Side chains at the interface of a minibinder and a DUF1722 protein

The starting design is a 67-residue minibinder that lays two helices against a mostly helical face of its target, a DUF1722 domain-containing protein from Bacillales. All structures and mutation effects described here are computed, not measured.

Target sequence: MKRRGMIEKLWTEEKYKVMMHSQKHYNLIREELKKDISIETLEILINDAFKITPESGSVINTADHMWGYFKKVCTAAEKNEYMRLKEAYKKEEVPAEKMLAFIRKSADKYEVDYLQKSTVLHK

Starting binder sequence: NIMSSDEFLKRALEFDERFDELDAQLDQMEAEGADEADSQKVYNELLDLYAEHTKFMTQFFKQQANQ

On the binder's first helix, D6, D16 and D20 form salt bridges with target R4, K15 and R30 respectively, while L13 rests against target R30 and L33. On the second helix, L47 and D48 meet the target's lysine pair, K71 and K72, and Y50, H53 and M57 cover a patch around target Y69 and Y114. Each design below is made from, and compared with, the best so far, the incumbent.

Y50L is predicted to weaken binding. The binder's tyrosine hydrogen bonds to the backbone of target H65 and lies against H65, G68 and Y69. Leucine has no hydroxyl for that bond, and it meets target Y69 and Y114 instead, with the binder in a different pose.

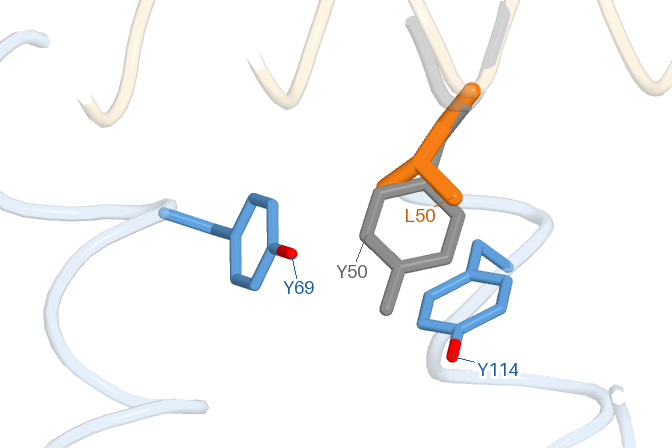
Y50L near target Y69 and Y114, with the old binder laid onto the new pose, the old side chain gray, the new one orange and target residues blue. Only one of the repeated predictions is pictured each time, with dashes for its possible hydrogen bonds; a bond that most other predictions lack is treated as absent in the text.

F8K+L13K+D20W ranks far lower than the incumbent. These first-helix positions originally supply packing against target E8, R30 and L33 and a salt bridge to R30. The variant cannot be placed reliably. Adding two lysines and removing an acid plausibly suits this basic surface poorly, but no single mutation can be blamed.

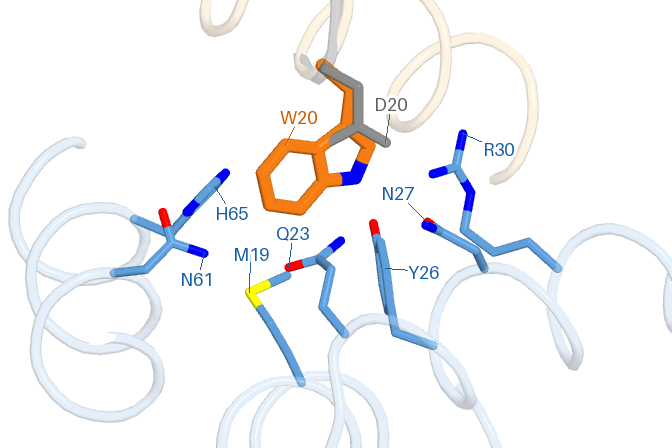
D20W laid onto the earlier pose, near target Y26, N27, R30 and H65.

F61S scores far above the starting design and becomes the incumbent. Near the end of the second helix, phenylalanine lies against target D113, Y114 and K117, whereas serine hydrogen bonds to D113. Binder D16 also stops packing against target R30. A small polar group probably suits this charged edge better than a large nonpolar ring.

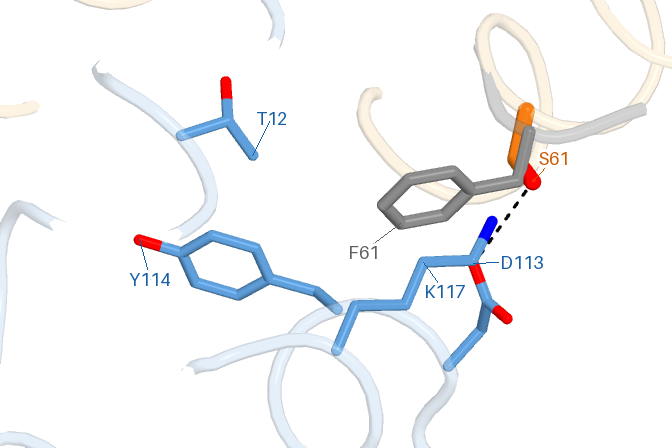
F61S with target T12, D113, Y114 and K117.

Q64L is expected to hurt. Neither side chain holds a steady contact from this spot near the binder's C terminus. Elsewhere, binder L9 and Y43 gain packing against target E8 and K71 respectively, so the contacts do not explain the drop.

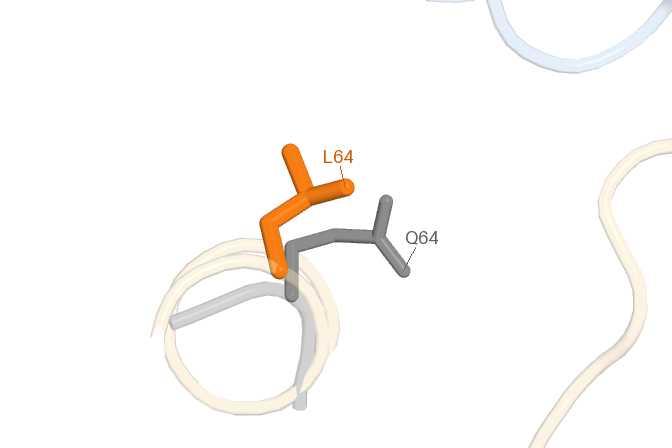
Q64L, with no target residue close enough to draw.

D23N leaves the ranking about where it is. The aspartate's hydrogen bond to target H65 fades to a glancing contact with asparagine, and binder L9 shifts from target L33 to E8. That bond appears dispensable, though the incumbent keeps D23.

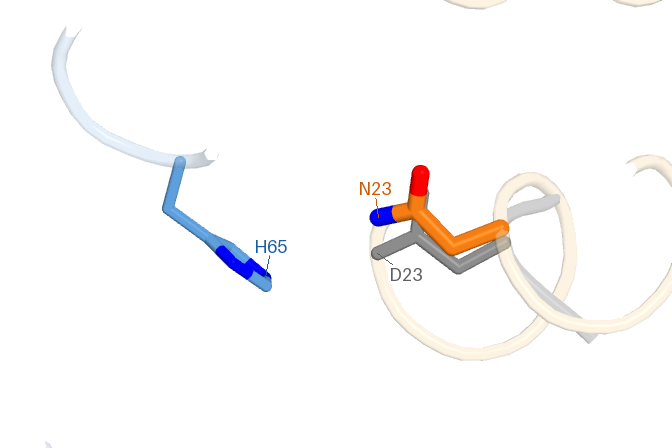
D23N beside target H65.

D6K+D16T+E17W also scores level with the incumbent and is not kept. The three acids give up salt bridges to target R4, K15, R30 and K34. In exchange, threonine hydrogen bonds to target R30, both it and tryptophan pack against that arginine, and binder E17 no longer sits near the like charge of target E31. The losses and gains may cancel.

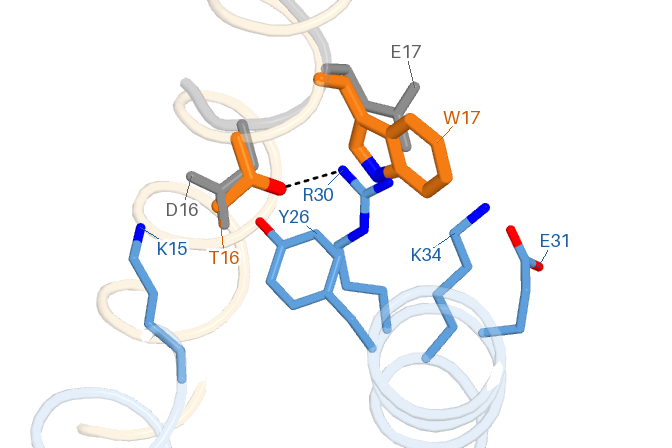
E17W and D16T with target K15, Y26, R30, E31 and K34.

For L47K, the predicted effect is strongly negative. Both side chains lie against target K71 and K72, and binder L9 loses its contact with target L33. Charge is the likely problem: leucine can cover the hydrocarbon stems of two lysines without bringing a third positive charge among them.

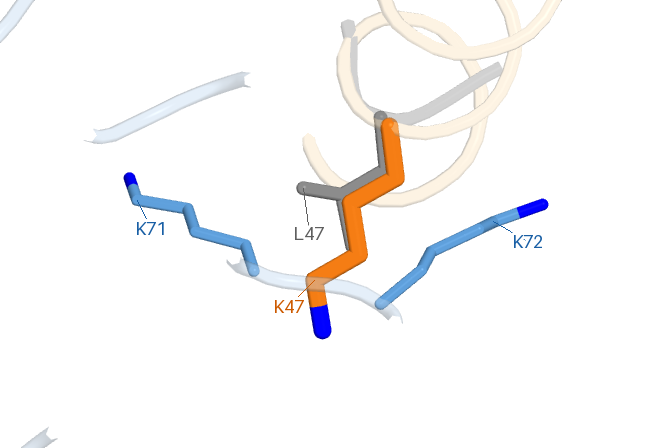
L47K against target K71 and K72.

D16T+F19V+Y43F scores far below the incumbent. Beforehand, D16 pairs with target K15, while F19 and Y43 only graze target Y69 and K71. Afterwards there is no trustworthy pose to inspect. Since D16T is tolerated in the earlier combination, the smaller side chain at binder position 19 may matter, but it is not tested alone.

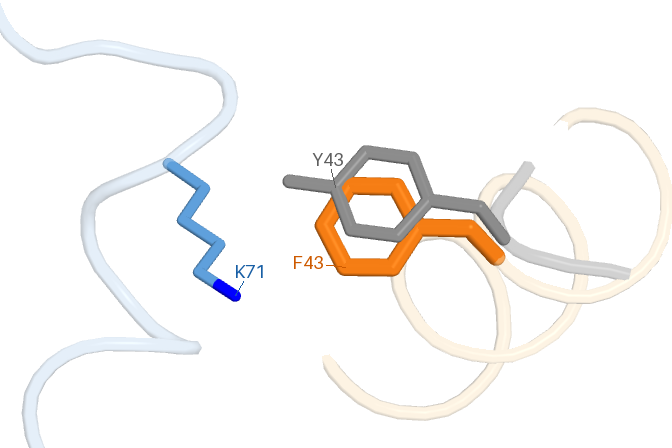
Y43F laid onto the earlier pose, beside target K71.

L13V ranks lower. Leucine reaches target R30 and L33, while the shorter valine touches L33 and K34. Binder L9 and D16 pick up packing nearby, but L9 leaves target L33 and binder E17 loses its salt bridge to target R30. Leucine's reach, and perhaps its greater preference for helices, seem to suit this position.

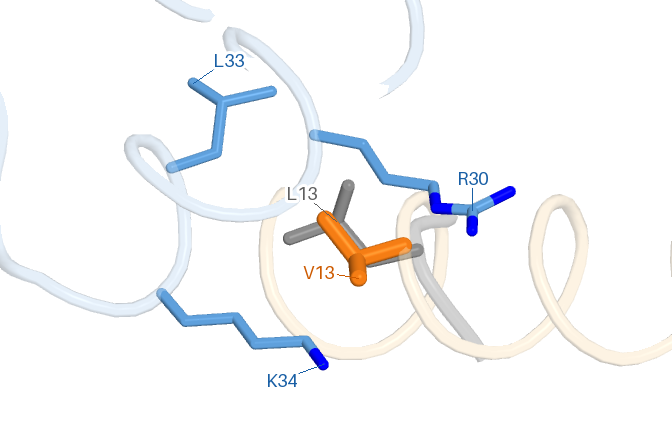
L13V with target R30, L33 and K34.

Y50V is predicted to weaken binding greatly, and gives no dependable pose. Like leucine, valine offers neither the ring that lies over target G68 and Y69 nor a hydroxyl for the H65 backbone. Together, the two substitutions suggest that being hydrophobic is not enough here.

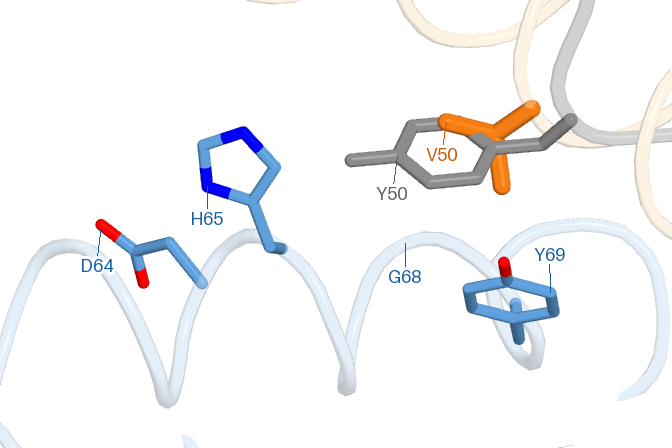
Y50V with target D64, H65, G68 and Y69.

E36P+Y43D+H53F ranks far lower. In the incumbent, E36 has no steady partner, Y43 brushes target K71, and H53 hydrogen bonds to target Y69 while packing against Y69 and Y114. The variant's placement is uncertain. Phenylalanine cannot make the histidine's bond and proline may disturb the second helix, but their effects cannot be separated.

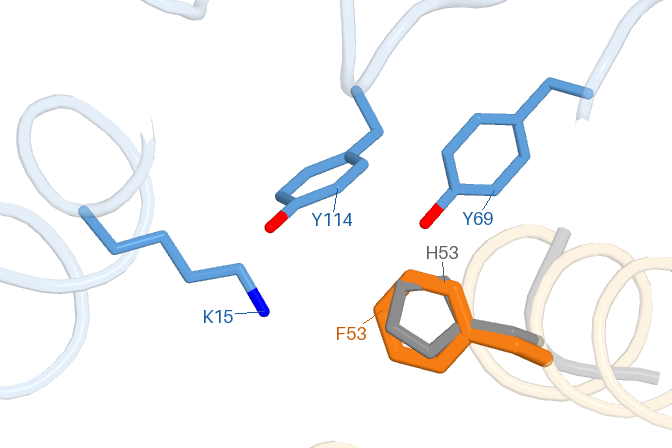
H53F with target K15, Y69 and Y114.

Y43G makes no appreciable difference to the ranking and is not carried forward. The light touch on target K71 disappears, and at target H65, binder F19 gains packing as binder D23 loses its hydrogen bond. With the whole side chain removable, position 43 seems to contribute little.

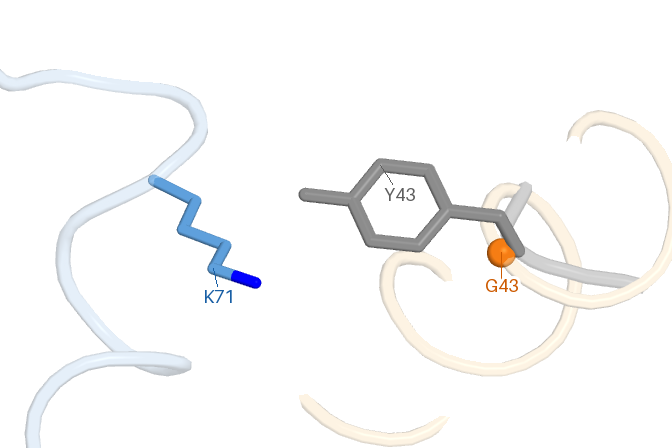
Y43G near target K71.

F60R is expected to help, and it joins F61S in the incumbent. Phenylalanine merely rests against target E8, whereas arginine forms a salt bridge with it. Binder S5 and Q64 gain hydrogen bonds to the same glutamate, and binder L9 moves onto it from target L33. Binder E17 loses both its bridge to target R30 and its proximity to target E31. Giving the target's E8 an oppositely charged partner is the likeliest benefit.

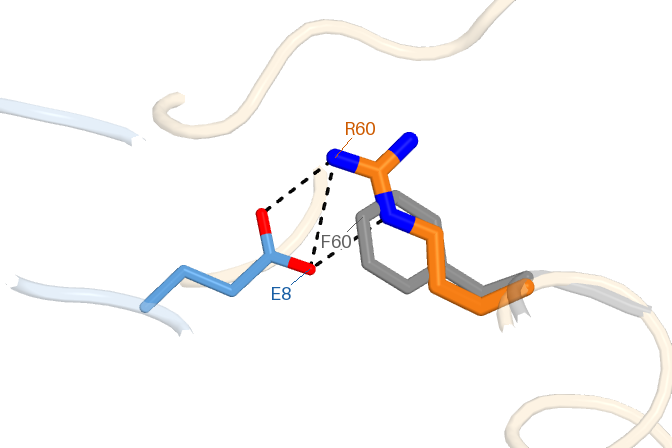
F60R beside target E8.

A12F+E45Q+Q64L is predicted to strengthen binding, and all three mutations pass into the incumbent. Alanine has no steady contact, but phenylalanine reaches target W11, T12, K15 and Y114. Around it, binder F8 and M57 gain packing against target T12, and binder D16 against target K15. Position 45 stays off the interface, and L64 gives up the glutamine's hydrogen bond to target E8. A ring filling unused, partly aromatic space is the natural explanation, although no design isolates A12F.

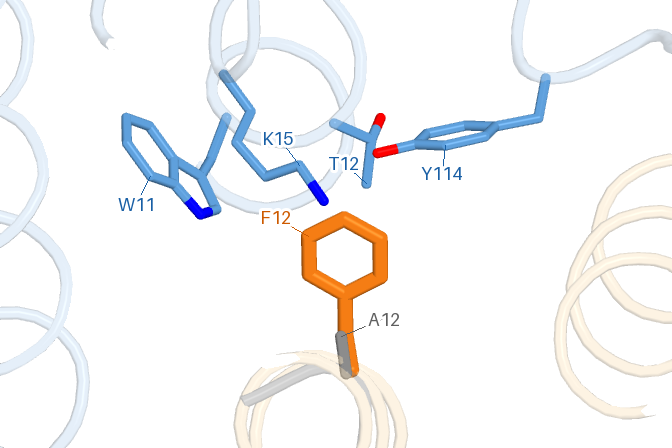
A12F with target W11, T12, K15 and Y114.

D16Y scores far below this incumbent. Tyrosine still lies against target K15 and hydrogen bonds to both K15 and Y114, but the salt bridge is gone. Because an earlier design containing D16T loses that bridge at no net cost, charge may be only part of the reason. A bulky ring one turn from binder F12 could also fit poorly.

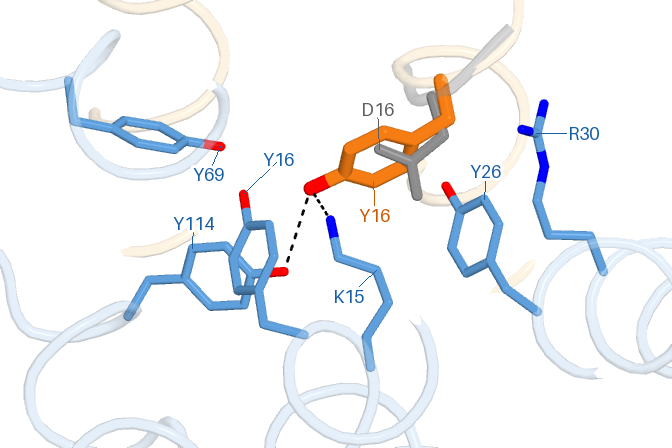
D16Y among target K15, Y26, R30, Y69 and Y114.

For E17D, the predicted effect is neutral, and E17 stays. Glutamate pairs with target K34, and the shorter aspartate pairs with both R30 and K34. The added bridge brings no evident gain, perhaps because binder D20 already engages that arginine.

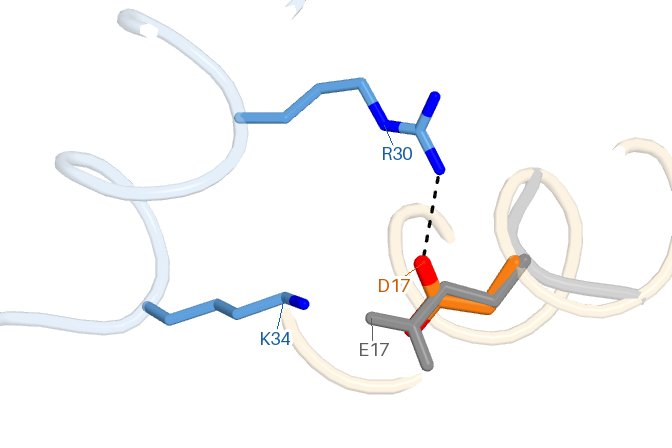
E17D with target R30 and K34.

Y43E ranks alongside the incumbent without replacing it. The tyrosine by now packs against target K71, while glutamate hardly reaches it and forms no salt bridge despite its opposite charge. As with glycine, the position looks tolerant.

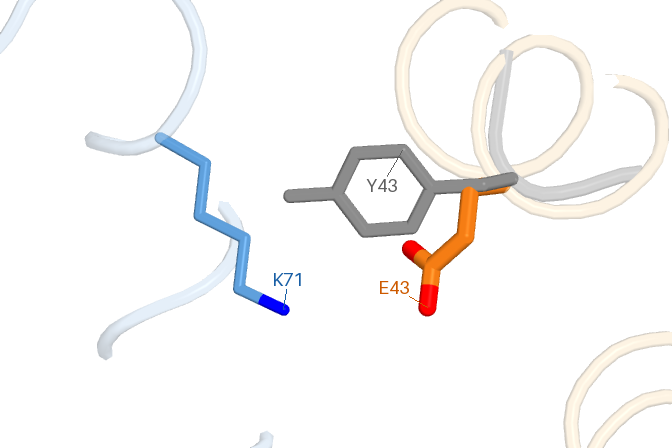
Y43E near target K71.

L9Y+L13G+D20A is expected to hurt badly. Where leucine touches only target E8, tyrosine spreads over R4, I7, E8 and L33 and hydrogen bonds to the target backbone. However, glycine abandons the packing against target R30 and L33, and alanine drops the salt bridge to R30. Those losses, possibly with a helix loosened by glycine, may outweigh the new contacts.

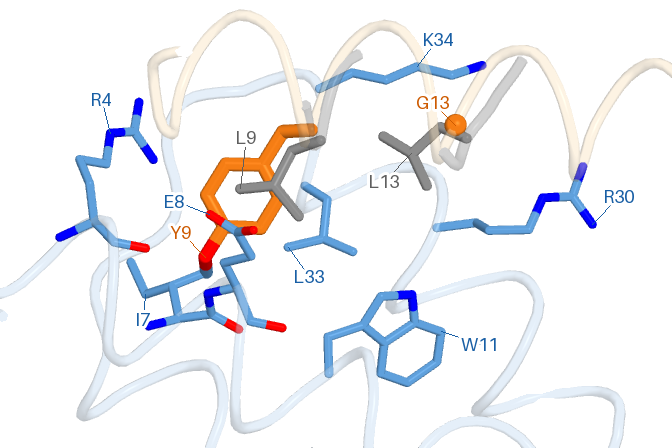
L9Y and L13G with target R4, I7, E8, R30 and L33.

D16I+E17N+L64F ranks lower. Salt bridges to target K15 and K34 give way to isoleucine packing against target R30 and asparagine hydrogen bonding to it. Binder position 64 only skims target E8 either way. Removing two acids from a basic surface is a plausible cause, though the earlier neutral result with both replaced suggests that the substitutes and their surroundings matter too.

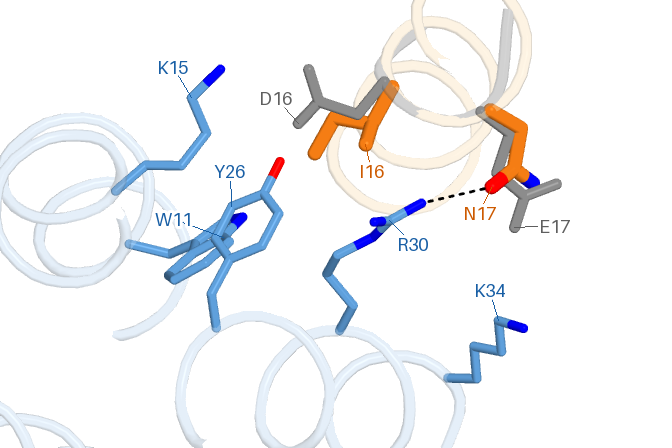
D16I and E17N with target W11, K15, Y26, R30 and K34.

The best design overall is the starting binder with A12F+E45Q+F60R+F61S+Q64L. It ranks far higher than the start, and its interface is predicted with confidence.

Final binder sequence: NIMSSDEFLKRFLEFDERFDELDAQLDQMEAEGADEADSQKVYNQLLDLYAEHTKFMTQRSKQLANQ

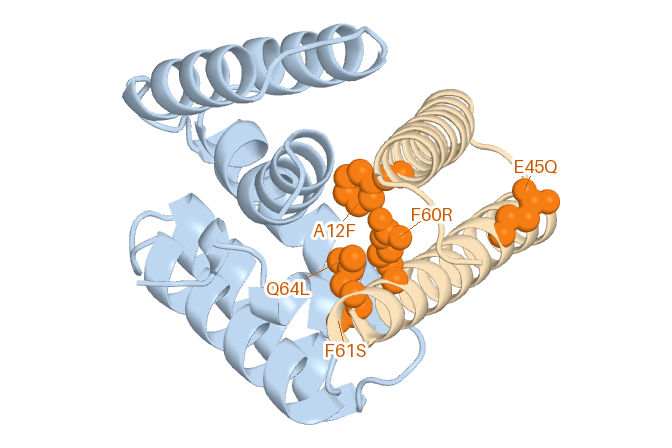
The whole final complex, with the target pale blue, the binder pale orange and side chains that differ from the start as orange spheres.

Against this target, the predictions favor a binder with a closely packed center. That means tyrosine at position 50 for target G68, Y69 and the H65 backbone, leucine at 47 against target K71, and leucine at 13 against target R30 and L33. The best design also has phenylalanine at 12 beside target W11 and Y114, and histidine at 53 bonded to target Y69, though the evidence for both comes from combined mutations.

Around that center, they favor polar side chains matched to their neighbors: arginine at binder position 60 for target E8, serine at 61 for target D113 and K117, and, less certainly, acids at 16 and 20 for target K15 and R30. Binder positions 17, 23 and 43 tolerate the single substitutions tried. The changes to avoid, as modelled, are an aliphatic residue at 50, a positive charge at 47, a shorter side chain at 13, and a bulky ring at 16 or 61.